Redesigning a nanobody against a bacterial plasmid stabilization protein

The target is a bacterial plasmid stabilization protein, or possibly one domain of it. The site is a mostly helical surface bordered by the N-terminal strand, with hydrophobic and charged side chains close together.

Target sequence: MIIEFLDEAEQELFEAAYWYESKEAGLGIRFRNEIFHILNRIIDDPLLWRERTGGYRRVNCLIFPYFVPFFIRGNKIIIAAIAHDHRKPGYWKSRA

Starting binder, a 112-residue nanobody: EVQLVESGGGLVQAGGSLRLSCVASGITSGIIVMAWYRQPPGNERDWVATILTRRSDYADSVKGRFTVSRDNAKNTLYLQMNSLEPEDTATYYCWDYLRKIWGQGTLVTVSS

Computed backbone of the complex, before any changes:
């Protein structure tokens, strides 16, 4: 399967990492690495994660209050957002 | 059997420029989350730059001098290195985060 990172999701990743780095040196790097670890878990077994209402799946960060919602479309895994837990649920669904 | 092969390293005078390439072979799905690292002689590998689809991030020591880019049609990652300094001397590696593979490395030597 092919991973495709939506532009808005990529922007959210860099903005969040920048914000964390401004709070503590090295924290933005740790945040980014957590997200990349999640992408590894998704590509290893994308169907492991249950499909939710709205047709998406998600993986939660262990340490940070973020999750990665994604869609499976044919042979593509579409990373729709790097979403903060407290944002409006499903705000990224119009992107896919 | 995915492989990453770096090239473009060599000897260059301080103030000079080099462009490194990293060609990914055996890949059917393209390169998405890639990075450049470097290992100075006798030291650990240090992060240089990361690139996703269109955004990139750089170590402070190379900001403004180095530019990472990609050509998705060729599955190739590039590192343009300008205003090179002797402390940039290292073996440069590309890294694929999703496949967890390193390239073989290409040596860059910057003379004063």
């Amino acid at each position: 399967m092919i991973i495709e990172f939506l532009d808005e999701a990529e922007q959210e990743l860099f903005e969040a990492a920048y914000w964390y780095e401004s709070k503590e040196a090295g924290l933005g790097i740790r945040f980014r690495n957590e997200i990349f670890h999640i992408l590894n878990r998704i590509i290893d077994d994308p169907l492991l994660w249950r499909e939710r209402t709205g047709g998406y799946r998600r993986v939660n960060c262990l340490i940070f209050p973020y999750f990665v919602p994604f869609f499976i479309r044919g042979n593509k895994i579409i990373i729709a957002a790097i979403a903060h837990d407290h944002r409006k649920p499903g705000y990224w669904k119009s992107r896919a | 059997e995915v492989q990453l092969v770096e090239s473009g390293g060599g000897l260059v005078q301080a103030g000079g420029s080099l462009r490194l390439s990293c060609v990914a072979s055996g890949i059917t799905s393209g390169i998405i989350v890639m990075a450049w690292y470097r290992q100075p002689p006798g030291n650990e590998r240090d992060w240089v730059a990361t690139i996703l689809t269109r955004r990139s991030d750089y170590a402070d020591s190379v900001k403004g001098r180095f530019t990472v880019s990609r050509d998705n049609a060729k599955n190739t990652l590039y590192l343009q290195m300008n205003s090179l300094e002797p402390e940039d001397t290292a073996t440069y590696y590309c890294w694929d985060y999703l496949r967890k593979i390193w390239g073989q490395g290409t040596l860059v030597t910057v003379s004063s």

Every structure and binding effect here is computed, not measured. Numbering runs sequentially along each chain rather than following an antibody scheme. Each candidate is built on and compared with the current lead, initially the starting binder.

For the S29W variant, we'd expect binding on par with the current lead's. The binder's Ser29, in CDR1, only grazes the target's Met1 and Ile2. The tryptophan version has no reliable pose, so its contacts are unknown, and serine stays.

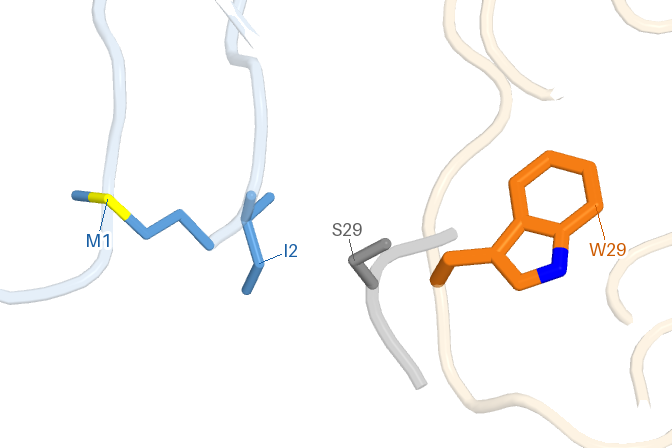
S29W overlaid on the earlier pose near target Met1 and Ile2, with the old side chain gray, the new one orange and target residues blue. Throughout, dashed lines are the polar contacts of just the one model drawn; the text counts only contacts that most of the models share.

S29G is flagged as probably neutral for predicted affinity. Glycine still brushes the target's Ile2, and since removing the side chain changes so little, the serine likely contributes little. The lead is unchanged.

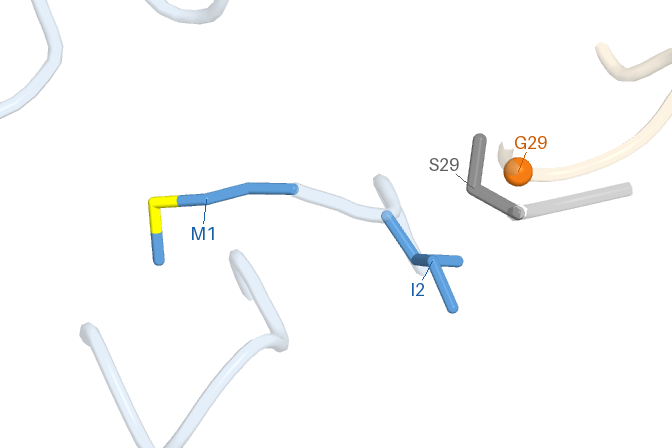
S29G beside target Met1 and Ile2.

The binder with I32F+R55D is predicted to underperform the current lead. Its original Ile32 (CDR1) rests on the target's Ile3, while Arg55 (CDR2) lies across target Glu10, Gln11 and Phe14. The candidate cannot be placed confidently. Aspartate may be repelled by Glu10, but either replacement could be responsible.

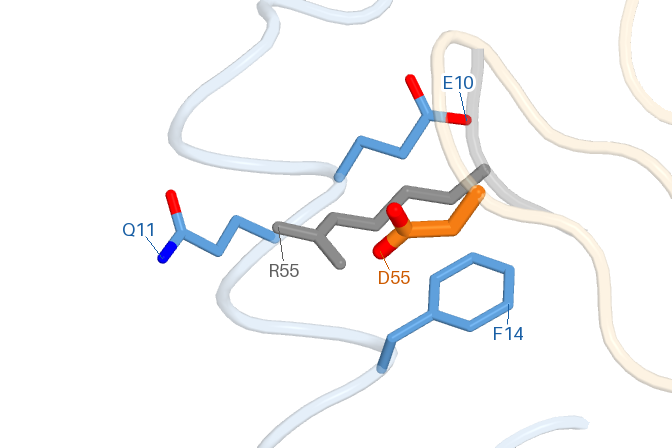
R55D overlaid on the earlier pose, with target Glu10, Gln11 and Phe14.

In the prediction, R55S+S56T weakens binding to the target. It shortens the binder's Arg55 and adds a methyl to Ser56, which skims the target's Phe14. Lost arginine packing is a plausible cause, though there is no dependable structure to check.

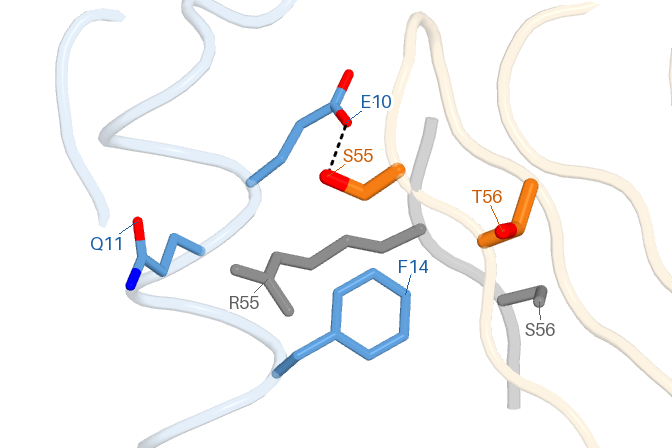
R55S+S56T with target Glu10, Gln11 and Phe14.

With R55Y, we'd expect about the same binding as the lead's. Tyrosine keeps arginine's backbone hydrogen bond to target Glu10 and its packing against Glu10, Gln11 and Phe14. That suggests this position can do without a positive charge, though the replacement is not adopted.

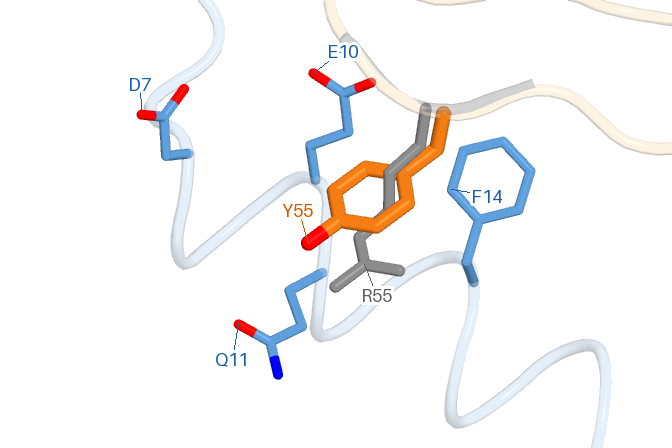
R55Y with target Asp7, Glu10, Gln11 and Phe14.

T53W+R55P draws a flag for a predicted affinity loss. Both original CDR2 residues hydrogen-bond to the target's Glu10 through their backbones. Proline has no amide hydrogen to donate and tryptophan may crowd the loop, but the new pose is too uncertain to confirm either idea.

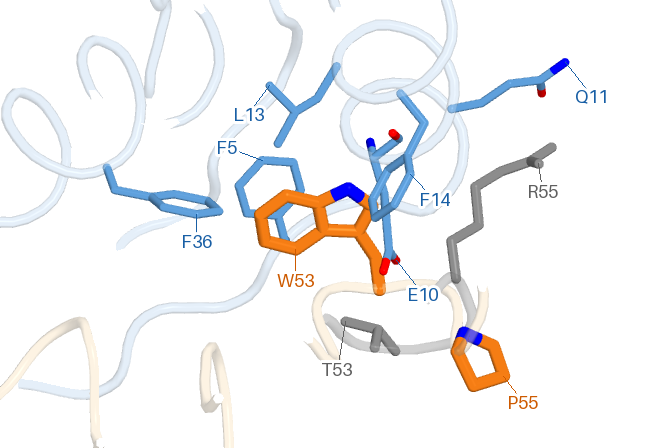
T53W+R55P overlaid on the earlier pose, with target Phe5, Glu10, Gln11, Leu13, Phe14 and Phe36.

The candidate with R54E+S56D falls short of the lead in modelled binding. The binder's Arg54 also offers its backbone to target Glu10, and Ser56 sits at the edge of target Phe14. No clear pose emerges, but added carboxylates would plausibly be unwelcome near the target's acidic Asp7 and Glu10.

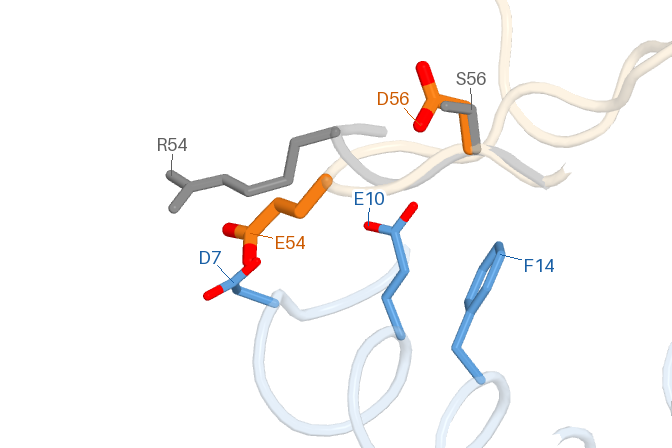
R54E+S56D overlaid on the earlier pose, with target Asp7, Glu10 and Phe14.

As computed, S29M+L52A weakens binding. The binder's Leu52, in CDR2, nestles among the target's Phe5, Glu10, Phe14 and Phe36, a space alanine could hardly fill. Position 29 has tolerated other changes, so L52A is the likelier culprit, although it is not tested alone and the pose is unresolved.

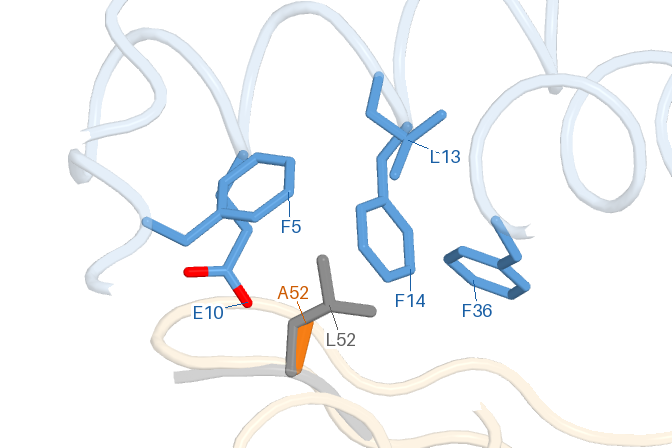
L52A overlaid on the earlier pose, with target Phe5, Glu10, Leu13, Phe14 and Phe36.

For V33P, we'd expect far stronger binding, and it becomes the current lead. Like valine, this CDR1 proline sits against the target's Phe36. Elsewhere, the binder's framework Trp47 gains contact with target Ile29 and its Thr50 with target Arg32, while its Ile32 leaves target Ile3. Proline restricts the backbone and may help seat the binder against the helix, though the contacts alone hardly explain so large a gain.

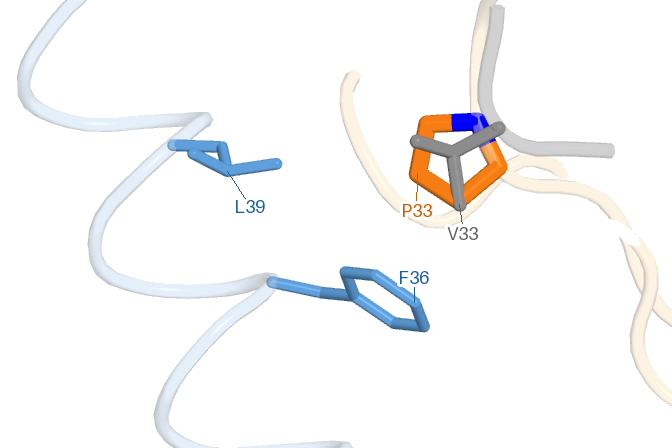
V33P with target Phe36 and Leu39.

R55S alone is flagged for lower predicted affinity. In the new lead, Arg55 also forms a salt bridge with target Asp7. Serine loses that bridge and the packing on target Gln11, and the binder's Asp57 loses its bridge to target Arg32. Serine does add a hydrogen bond to Glu10, while binder Leu52 reaches target Leu13 and binder Thr53 bonds to the backbone of target Phe5, but these apparently do not compensate.

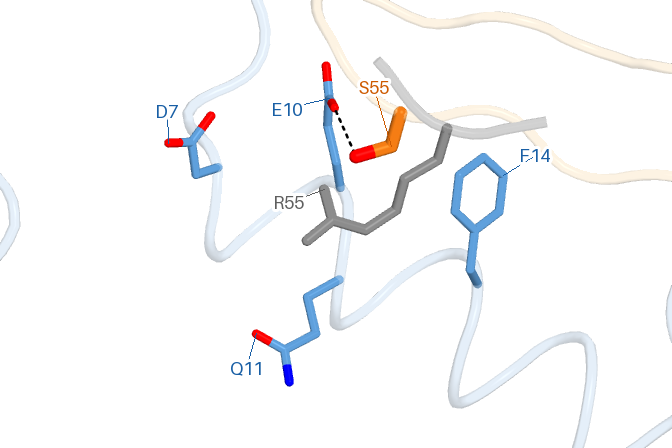
R55S with target Asp7, Glu10, Gln11 and Phe14.

The binder with R55K+S56W is predicted to trail the lead badly. Lysine keeps the charge near target Asp7 but lacks arginine's flat guanidinium group, and tryptophan adds considerable bulk beside target Phe14. Without a trustworthy pose, the cause remains open.

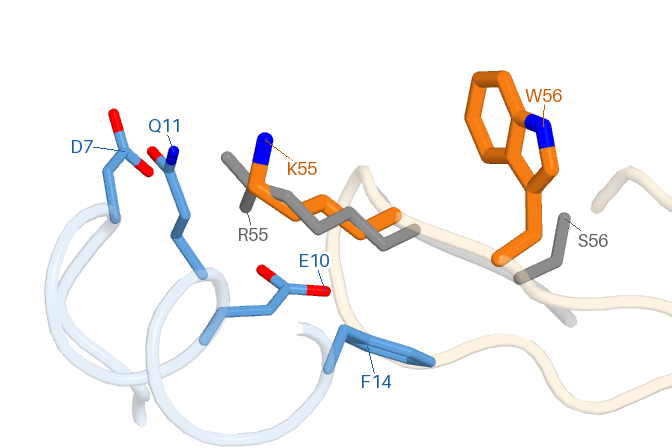
R55K+S56W with target Asp7, Glu10, Gln11 and Phe14.

In the model, R55K+Y97V greatly weakens binding. Besides altering Arg55, it removes the CDR3 aromatic ring that leans on the target's Phe36, and the complex is poorly defined. Lysine appears in both of these large losses, but never alone, so it cannot be assigned the blame.

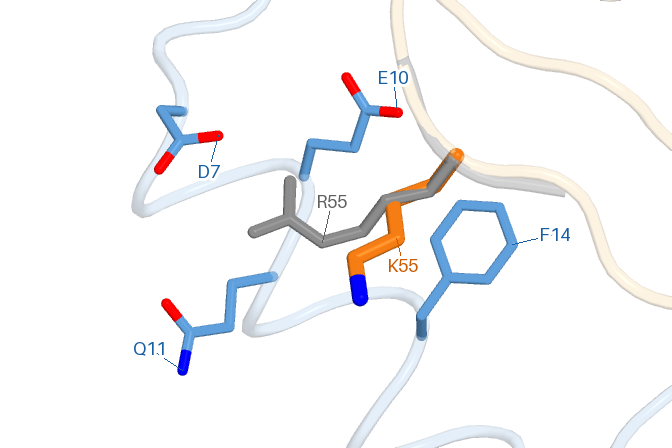
R55K overlaid on the earlier pose, with target Asp7, Glu10, Gln11 and Phe14.

For S56D+L98V, we'd expect much weaker binding than the lead's. The binder's Ser56 is peripheral, but its Leu98, in CDR3, touches target Leu39 and makes a backbone hydrogen bond to target Asn40. Valine may be too short, or the added acid may hurt; no reliable pose settles it.

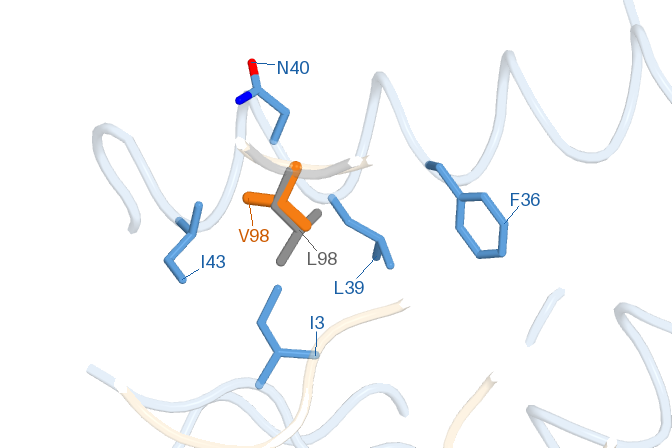
L98V overlaid on the earlier pose, with target Ile3, Phe36, Leu39, Asn40 and Ile43.

The flag on T53S is a predicted drop in affinity. Serine preserves both the backbone and side-chain hydrogen bonds to target Glu10, so the contacts don't explain the loss. Perhaps threonine's methyl helps shape the loop.

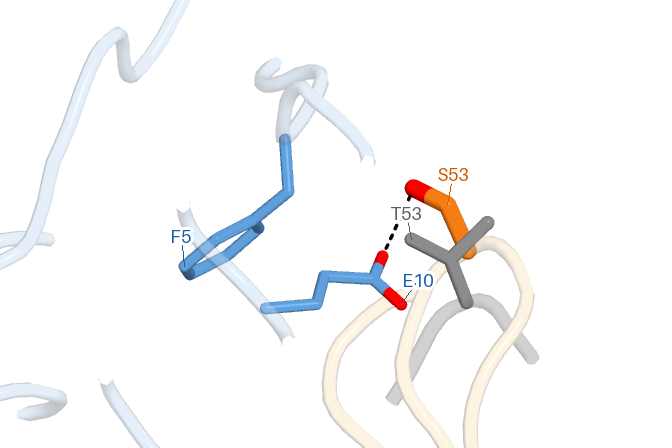
T53S with target Phe5 and Glu10.

The candidate with R54L+L98S falls far behind the lead in computed binding. Leucine cannot keep the salt bridge that the lead's Arg54 makes to target Asp7, and serine offers little to the hydrophobic target Leu39. Both could matter, and the new arrangement is uncertain.

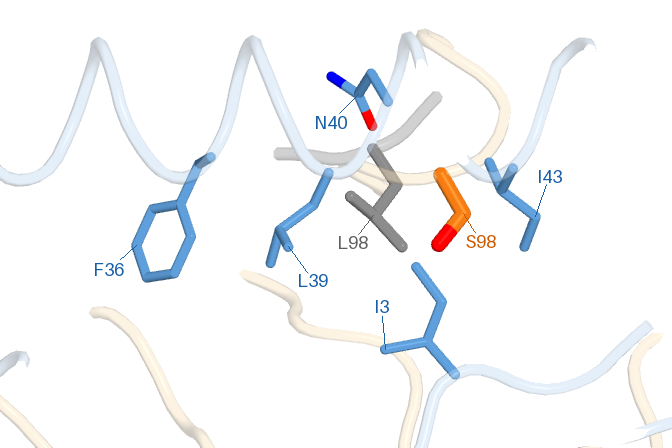
L98S with target Ile3, Phe36, Leu39, Asn40 and Ile43.

In the prediction, T50L+T53V strengthens binding, and both replacements join the current lead. In CDR2, Leu50 keeps threonine's contacts with target Arg32 and Phe36 and extends to Phe14, which the binder's Asp57 no longer touches. Val53 gives up the side-chain hydrogen bond to target Glu10, keeps the backbone one, and packs against Phe5 and Glu10. The binder's Arg55 also gains a salt bridge to Glu10. More hydrocarbon plausibly suits this phenylalanine-rich surface, but the credit belongs to the pair.

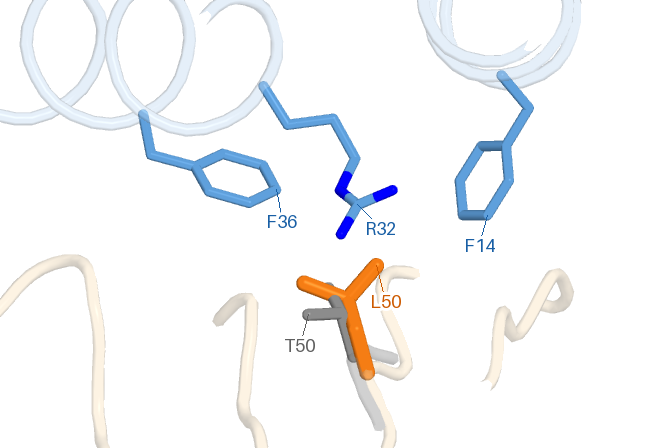
T50L with target Phe14, Arg32 and Phe36.

With I32N+R55M, we'd expect stronger binding, so this pair is carried forward too. Neither residue at binder position 32 holds a steady target contact. Met55 gives up the salt bridges to target Asp7 and Glu10 but retains the backbone bond and the packing on Glu10, Gln11 and Phe14, again suggesting that charge is dispensable here. The backbone bond to target Asn40 shifts from binder Leu98 to Tyr97, and Val53 leaves target Phe5. Which replacement drives the gain is unclear.

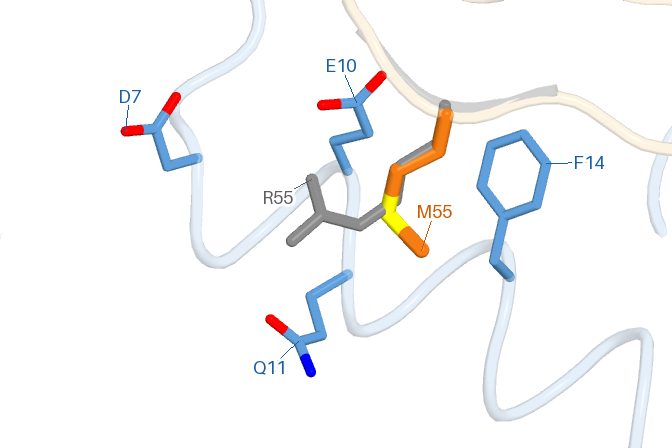
R55M with target Asp7, Glu10, Gln11 and Phe14.

V53K is flagged as making little difference to predicted affinity. Lysine keeps the backbone bond to target Glu10 and trades valine's packing there for a salt bridge to Asp7 and a hydrogen bond to the Phe5 backbone. The exchange seems roughly even, and valine stays.

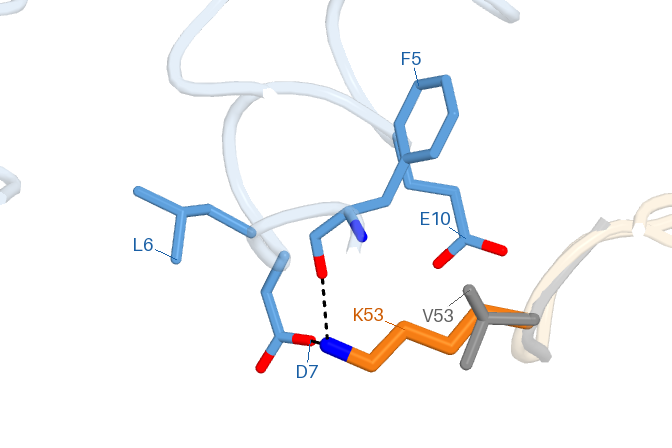
V53K with target Phe5, Leu6, Asp7 and Glu10.

The binder with L98T is predicted to underperform the lead by a wide margin. Its Leu98 spans the target's Ile3 and Leu39, whereas threonine touches Ile43 instead. A new backbone-to-backbone hydrogen bond between binder Ile31 and target Ile3 does not rescue it. This patch appears to need leucine's reach and hydrophobicity, consistent with the earlier pairs containing valine or serine here.

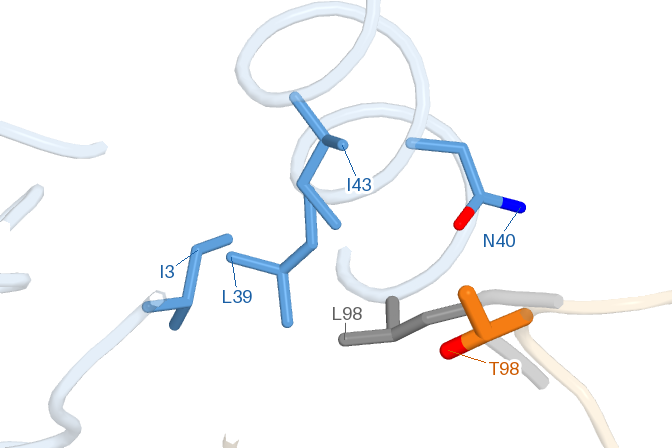
L98T with target Ile3, Leu39, Asn40 and Ile43.

The best design overall is I32N+V33P+T50L+T53V+R55M, which has a confidently modelled interface and is predicted to bind far better than the start.

Final sequence: EVQLVESGGGLVQAGGSLRLSCVASGITSGINPMAWYRQPPGNERDWVALILVRMSDYADSVKGRFTVSRDNAKNTLYLQMNSLEPEDTATYYCWDYLRKIWGQGTLVTVSS

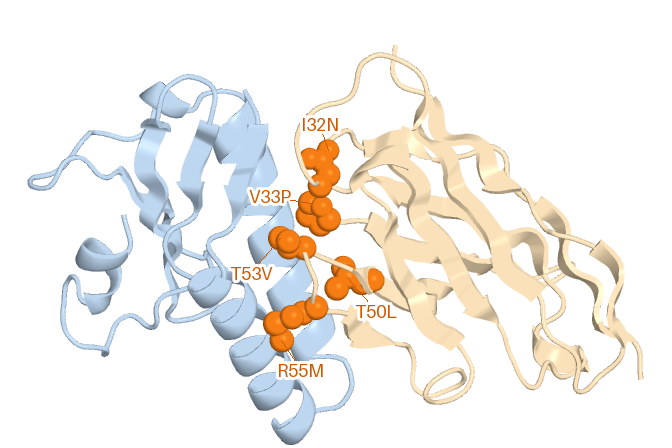
The final complex, with the target pale blue, the binder pale orange and side chains that differ from the start as orange spheres.

For this target, the predictions favor hydrophobic cover over its Phe5, Phe14 and Phe36, supplied by the binder's Pro33, Leu50, Leu52 and Tyr97, with proline the clearest single gain. They also favor a CDR2 backbone at positions 53 to 55 that hydrogen-bonds to target Glu10. Valine or lysine serves at 53, while 55 suits a side chain that can lie across target Gln11 and Phe14, such as methionine, arginine or tyrosine. Around that core, the favored design keeps Leu98 against target Ile3 and Leu39, Trp47 against target Ile29 and Arg32, and salt bridges from Arg54 to target Asp7 and from Asp57 to target Arg32.

The predictions disfavor serine at binder positions 53 or 55 and threonine at 98. On the weaker evidence of paired replacements, they also argue against acids at 54 to 56, proline or lysine at 55, tryptophan at 53 or 56, and shrinking Leu52 or Tyr97. Position 29 shows no predicted benefit from either a larger or a smaller residue.